# Reshaping a minibinder against a nucleotidyltransferase

A lysine stands out on the helical surface of the target, a nucleotidyltransferase from Eubacteriales: the starting minibinder meets its charged tip with an aspartate and rests proline and phenylalanine against it. Every structure and outcome here is a computational prediction, and none comes from an assay.

Target sequence: MKKFEHYCSNLNVLSRAGQEDLTNEFIIGGIIDKFHIQFELGWKVLKELLKYEGRQEGNTGSPREILKAAYSIYGFLDEEIWLSMLKSRNSMTNIYDGIEAQKLVHVILDSYIPEFIRLRDNLQKRYPSLVETL

Starting binder: MSEKQERDFKLLEELLERVKAAKTLEEAERLLEEFLRENPDIDYDSPIAFALIASAKQNIRRKFLENQ

Predicted complex (target, then binder):
Amino acid sequence: MKKFEHYCSNLNVLSRAGQEDLTNEFIIGGIIDKFHIQFELGWKVLKELLKYEGRQEGNTGSPREILKAAYSIYGFLDEEIWLSMLKSRNSMTNIYDGIEAQKLVHVILDSYIPEFIRLRDNLQKRYPSLVETL
Amino acid sequence: MSEKQERDFKLLEELLERVKAAKTLEEAERLLEEFLRENPDIDYDSPIAFALIASAKQNIRRKFLENQ
């Protein structure tokens, strides 16, 4: 499936964010943009998996509904971290403040990237033949 | 950002560091519970505060409650 391939590809770049010059405003903005893309790909991958599992939420759900349904099925998901990601994505206008952007990057590096990696690793383990078609 | 928001962020960062340093589940849970009781005026629904509390809980779960 192209969505999971894109999820892994974007994550490969985002996961190296801590190696960049975090005093550079373009780097900070790029990390936040990559996080936004990664989050969108993540909940859309979960949406496709819910459809594969025959769940109604996979057909019409919002990101919040998709995450809620996914958490009930996938025990490896950290519900509060994913909800935190949604809150952070919804609050993007305040993040263009340089101090607030730095705070969000700290959270992305420390908490969000590890959770994105956990999703990748657990999906590869749980769906070894289907990840290639999702 | 107000002086209160800066103070709250610093307190939340310190909580997360203390939770990361905790050596038992009981110590980590106590640190979190005491922090929440002692700081009822923090806006825990704000994105950054919510994230730092979620991070503290994730640390406890991964370190003490799940096989890593």
């Amino acid at each position: 499936m192209k969505k999971f391939e894109h999820y892994c590809s974007n994550l490969n770049v985002l996961s190296r964010a801590g190696q960049e010059d975090l005093t550079n405003e373009f780097i900070i903005g790029g990390i936040i943009d990559k996080f936004h893309i990664q989050f969108e790909l993540g909940w859309k991958v979960l949406k496709e998996l819910l459809k594969y599992e025959g769940r109604q939420e996979g057909n019409t759900g919002s990101p919040r509904e998709i995450l809620k349904a996914a958490y009930s099925i996938y025990g490896f998901l950290d519900e509060e971290i994913w909800l935190s990601m949604l809150k952070s994505r919804n609050s993007m206008t305040n993040i263009y403040d340089g101090i607030e952007a730095q705070k969000l990057v700290h959270v992305i590096l420390d908490s969000y990237i590890p959770e994105f990696i956990r999703l990748r690793d657990n999906l590869q383990k749980r769906y070894p033949s289907l990840v290639e078609t999702l | 950002m107000s002086e209160k928001q800066e103070r709250d962020f610093k307190l939340l960062e310190e909580l997360l560091e203390r939770v990361k340093a905790a050596k038992t589940l009981e110590e980590a849970e106590r640190l979190l519970e005491e922090f929440l009781r002692e700081n009822p005026d923090i806006d825990y629904d704000s994105p950054i505060a919510f994230a730092l509390i979620a991070s503290a809980k994730q640390n406890i779960r991964r370190k003490f409650l799940e096989n890593q």

That lysine is Lys87. The binder has 68 residues, and every target residue discussed is numbered above that. Each trial makes replacements in the incumbent, the best design so far.

## R61E

Q: Binder Arg61, in helix 3, forms a salt bridge with target Asp78. Does R61E gain or lose predicted affinity?

A: It loses a great deal, and the starting design stays. Glu61 finds no steady partner, and the binder's Lys20, Asp45 and Gln58 also lose contacts. Reversing the charge probably turns attraction to Asp78 into repulsion.

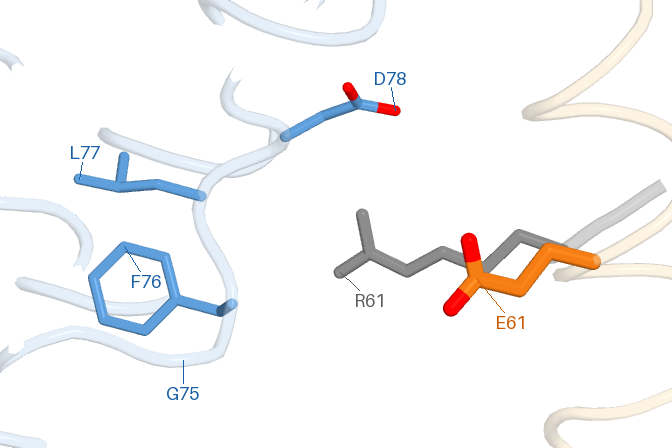
R61E near Asp78, with the old side chain gray, the new one orange and target residues blue. These views use one predicted model apiece and draw its polar contacts as dashes; a bond that most other predictions lack is treated as absent in the text.

## D45W + Q58K

Q: Binder Asp45, in a loop, makes a salt bridge and a backbone hydrogen bond with target Lys87. Gln58 rests on target Ile81 and hydrogen-bonds to Glu115. Tighter or looser predicted binding after D45W + Q58K?

A: Far looser, so both are dropped. No reliable pose emerges. Tryptophan gives up the charge pairing and lysine may fit poorly beside Ile81, but either could be responsible.

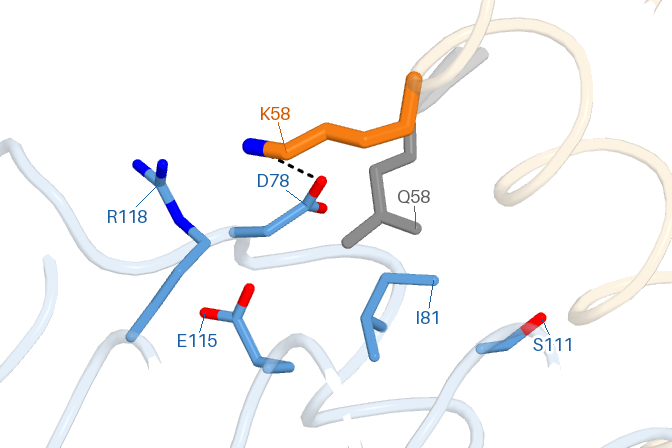
Q58K near target Ile81, Ser111 and Glu115.

## E13D + K20H

Q: In binder helix 1, Glu13 grazes target His106 and Lys20 forms a salt bridge with Asp110. Could you check whether E13D + K20H gives the target a stronger predicted partner?

A: Yes, a stronger one, which becomes the incumbent. Asp13 forms a salt bridge with target Lys103, His20 has no lasting contact, and binder Ile48 gains contact with Leu104. The new bridge is a plausible cause, though this trial cannot separate the replacements.

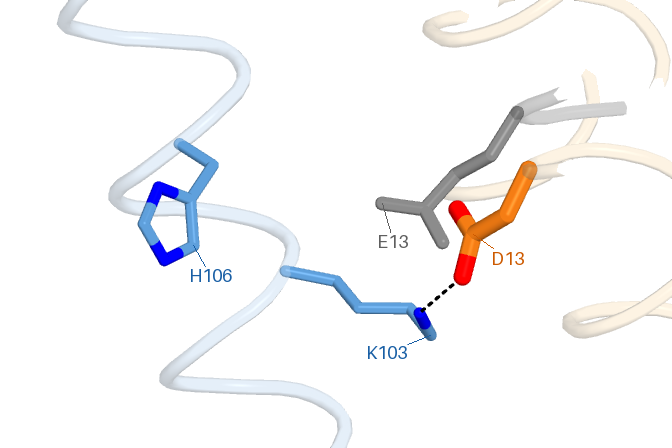
E13D near target Lys103 and His106.

## D45N + F50D

Q: Binder Asp45 pairs with target Lys87, while Phe50, in helix 3, lies across Leu83, Ser84 and Lys87. Does D45N + F50D hurt or help predicted binding?

A: It hurts badly, and neither is kept. The binder has no convincing placement. Losing the ring's nonpolar surface could explain this, as could neutralising position 45.

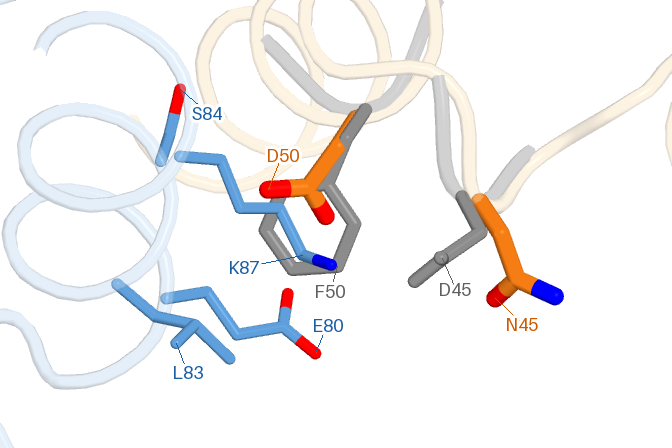
F50D and D45N overlaid on the incumbent's pose, near target Leu83, Ser84 and Lys87.

## D13E

Q: Binder Asp13 holds a salt bridge with target Lys103. How would you characterise the effect of D13E?

A: Very unfavourable: predicted binding suffers, and Asp13 stays. Glu13 loses the bridge and only brushes His106, and gains by binder Gln58 and Arg62 do not compensate. The charge is unchanged, so the shorter side chain probably positions its carboxylate better for Lys103.

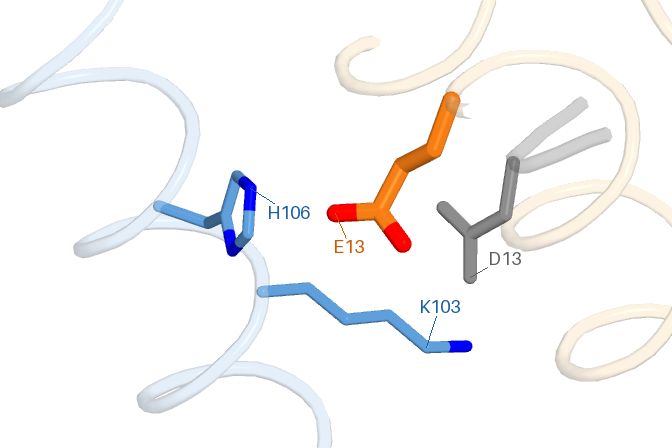
D13E near target Lys103 and His106.

## F50R + E66D

Q: Binder Phe50 covers target Leu83, Ser84 and Lys87, and Glu66 pairs with Arg118. Would you expect F50R + E66D to destabilise the complex?

A: Yes, the predicted loss is large, and the incumbent stands. The variant lacks a dependable pose. Arginine would bring positive charge beside Lys87, and the shorter aspartate might not reach Arg118.

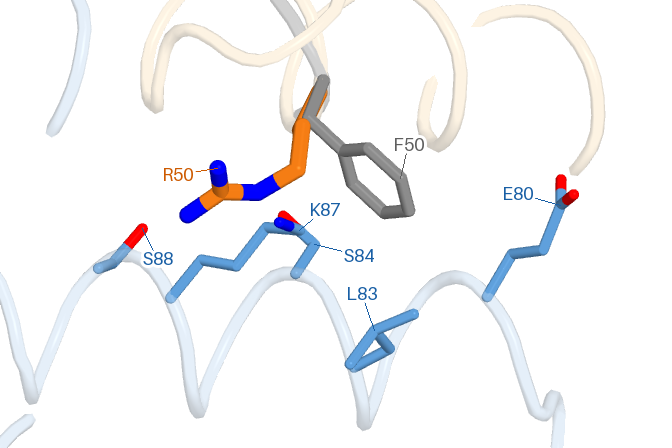
F50R overlaid on the incumbent's pose, near target Leu83, Ser84 and Lys87.

## F9E + F50Y

Q: Binder Phe9, in helix 1, leans on target Glu100 and Lys103, and Phe50 on Leu83, Ser84 and Lys87. Does F9E + F50Y gain or lose predicted affinity?

A: It loses heavily and is discarded. Tyr50 keeps the old ring's partners. Glu9 still touches Lys103 but puts negative charge near Glu100. That repulsion is the more visible suspect, although tyrosine's added hydroxyl is not cleared.

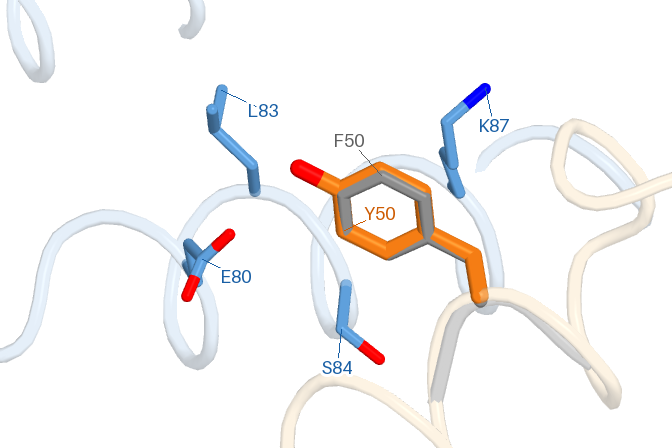
F50Y near target Leu83, Ser84 and Lys87.

## F9Y + K57D

Q: Binder Phe9 contacts target Glu100 and Lys103, while Lys57, in helix 3, lies along Glu80 and forms a salt bridge with it. Tighter or looser after F9Y + K57D?

A: Much looser in the prediction, so neither goes forward. No trustworthy pose is found. Asp57 would face another acid, a likely penalty that leaves the effect of Tyr9 unknown.

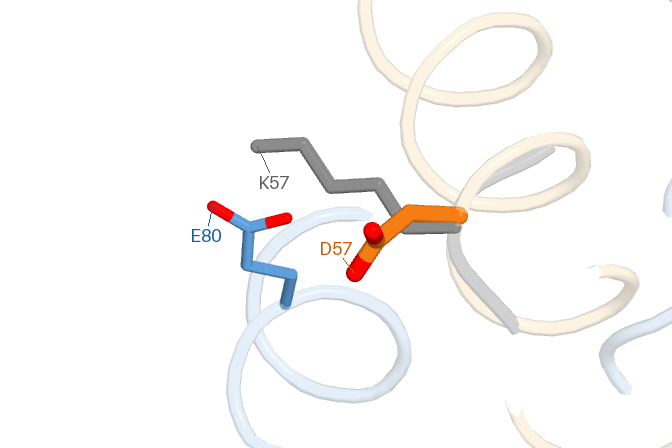
K57D overlaid on the incumbent's pose, near target Glu80.

## P47Y + I48L

Q: In helix 3, binder Pro47 only skims target Lys87, Ser88 and Ser91, while Ile48 sits against Lys103 and Leu104. Is the P47Y + I48L variant a stronger or weaker predicted partner?

A: A stronger one, and it takes over as incumbent. Tyr47 settles against Lys87, Ser88 and Ser91 and hydrogen-bonds to target Glu100. Leu48 keeps isoleucine's partners and adds Glu100. Fuller packing and the hydrogen bond probably help, but the credit belongs to the pair.

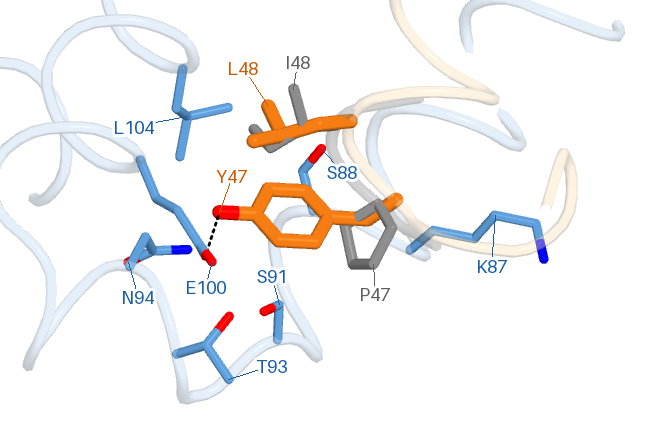
P47Y and I48L near target Lys87, Ser88, Ser91, Glu100 and Leu104.

## L48Y + R62G

Q: Binder Leu48 nestles against target Glu100, Lys103 and Leu104, and Arg62 lightly touches Asp110 and Pro114. Does L48Y + R62G hurt or help?

A: It is predicted to hurt greatly and is set aside. The docking becomes uncertain. Tyrosine may be too bulky here, and glycine may loosen helix 3.

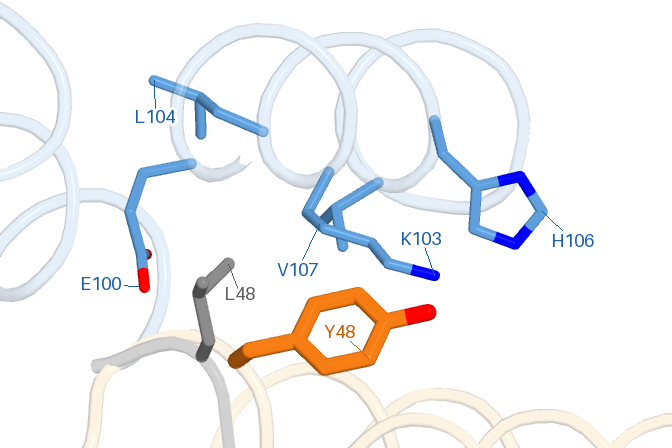
L48Y near target Glu100, Lys103 and Leu104.

## F50K + K57E

Q: Binder Phe50 rests on target Leu83, Ser84 and Lys87, and Lys57 pairs with Glu80. What is the effect of F50K + K57E?

A: Strongly unfavourable for predicted binding, so the incumbent remains. No credible pose results. Each replacement could set like charges together, Lys50 by Lys87 and Glu57 by Glu80.

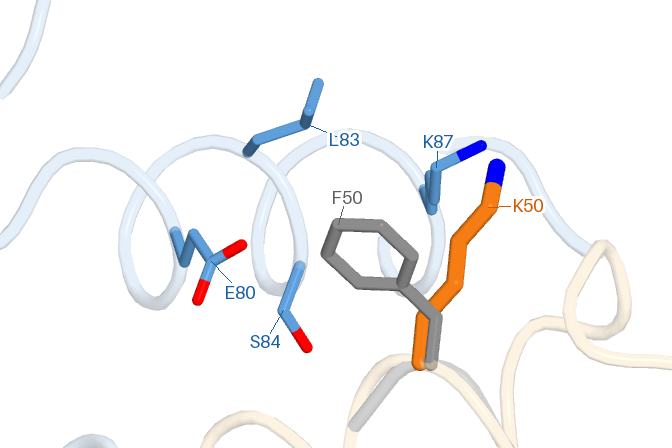
F50K overlaid on the incumbent's pose, near target Leu83, Ser84 and Lys87.

## D45E + L52D

Q: Binder Asp45 now just grazes target Lys87, and Leu52, in helix 3, just grazes Val107. Would you expect D45E + L52D to destabilise the complex?

A: Yes, severely in the model, and both are rejected. There is no settled pose. Such faint contacts explain little, but leucine may support the binder's own fold in a way aspartate cannot.

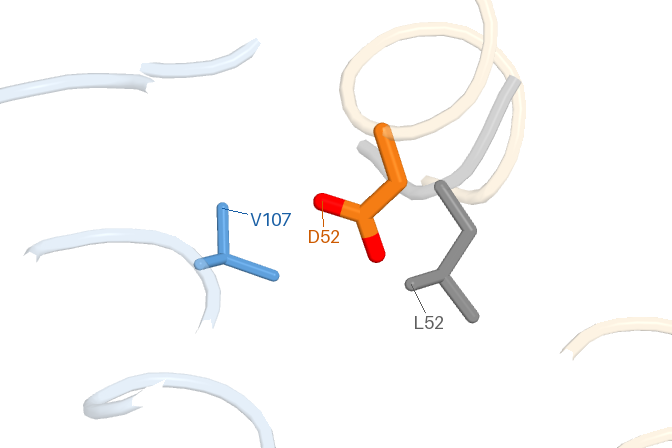
L52D overlaid on the incumbent's pose, near target Val107.

## Y47L

Q: Binder Tyr47 lies against target Lys87, Ser88 and Ser91 and hydrogen-bonds to Glu100. Does Y47L gain or lose predicted affinity?

A: It loses a lot, so Tyr47 stays. No reliable pose remains. Leucine lacks the flat ring and hydroxyl that seem to suit this polar patch. That is only a partial explanation, since earlier designs dock with proline here, alongside Ile48.

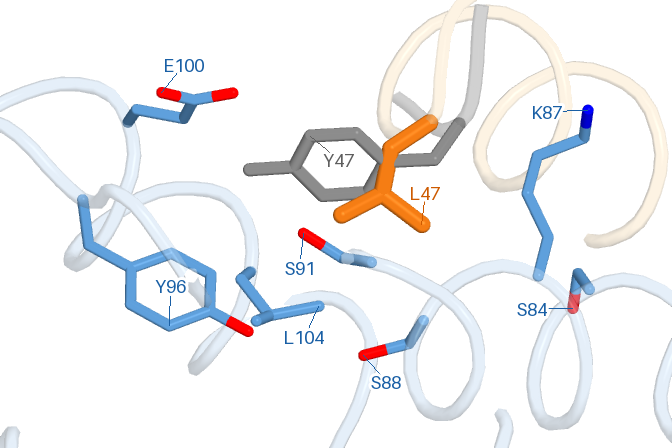
Y47L near target Lys87, Ser88, Ser91 and Glu100.

## L48M + K57E

Q: Binder Leu48 contacts target Glu100, Lys103 and Leu104, and Lys57 bridges to Glu80. Tighter or looser predicted binding after L48M + K57E?

A: Far looser, and the incumbent is unchanged. The binder cannot be placed with confidence. Methionine is a mild change, so suspicion falls on the acid facing Glu80, though neither is tested alone.

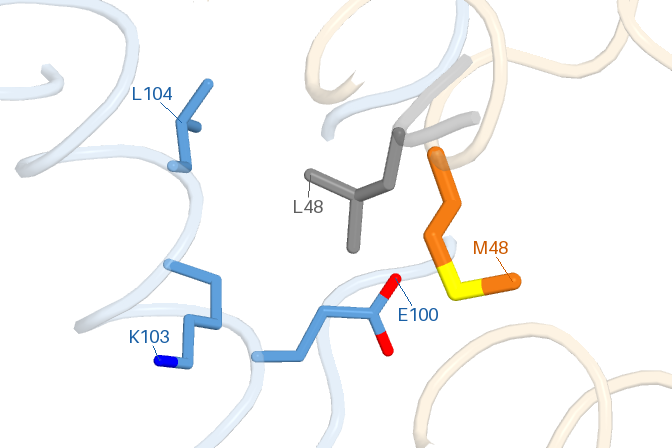
L48M near target Glu100, Lys103 and Leu104.

## H20K

Q: Binder His20 has no steady contact with the target. How does the H20K variant compare with the incumbent as a partner?

A: It is predicted to be stronger and becomes the incumbent. The restored Lys20 only brushes target Asp110, while binder Arg62 comes to rest on Arg118 despite their like charges. These contacts hardly explain the gain, though loose attraction to Asp110 may contribute. The result also suggests that Asp13 drove the earlier gain from E13D + K20H.

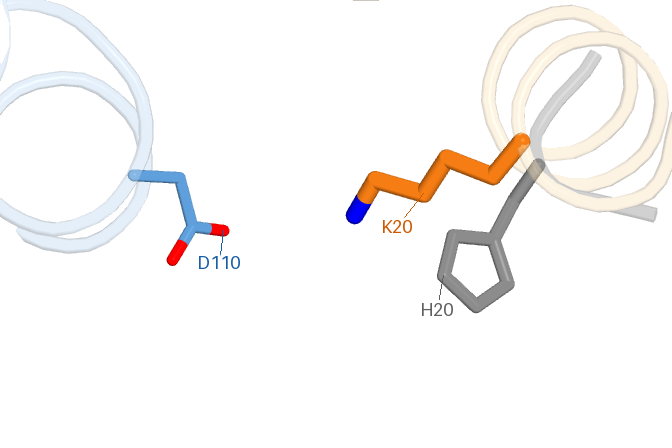
H20K near target Asp110.

## A51Y + L52Y

Q: Binder Ala51 sits against target Val107, which Leu52 touches only lightly. Does A51Y + L52Y hurt or help predicted binding?

A: It hurts a great deal, and neither is adopted. No convincing pose appears. The helices probably approach too closely here for large rings, although either tyrosine could be the obstacle.

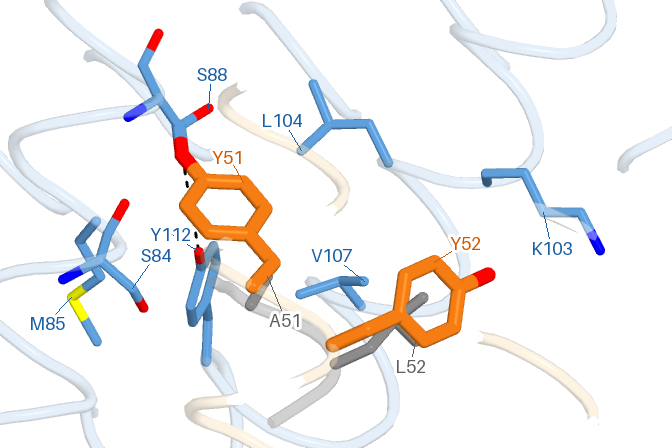
A51Y and L52Y near target Leu104, Val107 and Tyr112.

## F50R + R62H

Q: Binder Phe50 spans target Leu83, Ser84 and Lys87, while Arg62 pairs with Glu115 and lies against Arg118. How would you characterise F50R + R62H?

A: Highly unfavourable for predicted binding, and the incumbent holds. The pose is again uncertain. Arg50 would trade a nonpolar ring for positive charge near Lys87, and the shorter, mostly neutral histidine would probably lose the Glu115 bridge.

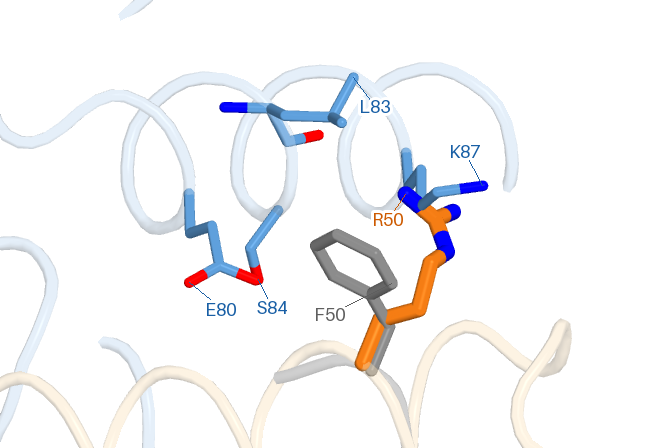
F50R overlaid on the incumbent's pose, near target Leu83, Ser84 and Lys87.

## The final design

The best design overall carries E13D + P47Y + I48L, with position 20 back to its original lysine. It is predicted to bind far better than the start, and its modelled interface is confident.

Final binder: MSEKQERDFKLLDELLERVKAAKTLEEAERLLEEFLRENPDIDYDSYLAFALIASAKQNIRRKFLENQ

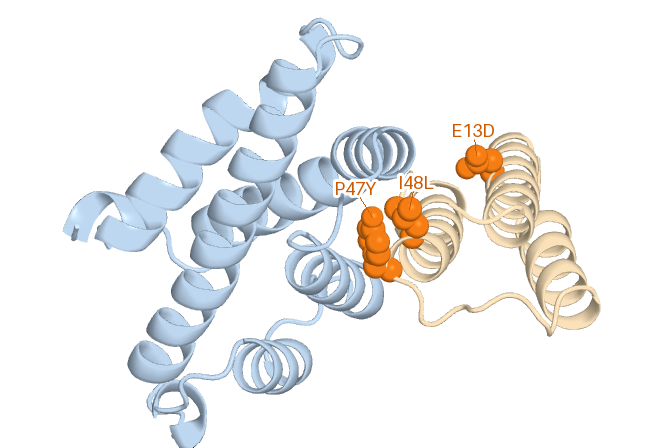
The whole final complex, with the target pale blue, the binder pale orange and side chains that differ from the start as orange spheres.

## What this target wants

The predictions favor a binder whose helix 3 carries most of the interface. It has tyrosine at 47, against target Lys87, Ser88 and Ser91 and reaching Glu100, an aliphatic leucine at 48 against Leu104, and phenylalanine at 50 over Leu83, Ser84 and Lys87. Small alanines at 51 and 54 sit against Val107 and Glu80, while Ser55 and Gln58 hydrogen-bond to Ser111.

Further along, the favored charges complement the target's: binder Lys57 meets Glu80, Arg61 meets Asp78, Arg62 meets Glu115, and Glu66 meets Arg118. In helix 1, Phe9 and the short acid Asp13 engage target Lys103, and lysine is preferred to histidine at 20.

Single replacements give the clearest warnings, against glutamate at 13 or 61 and leucine at 47. Paired replacements suggest, less firmly, avoiding acids at 9, 52 and 57, any charge at 50, bulky rings at 48, 51 and 52, and glycine or histidine at 62.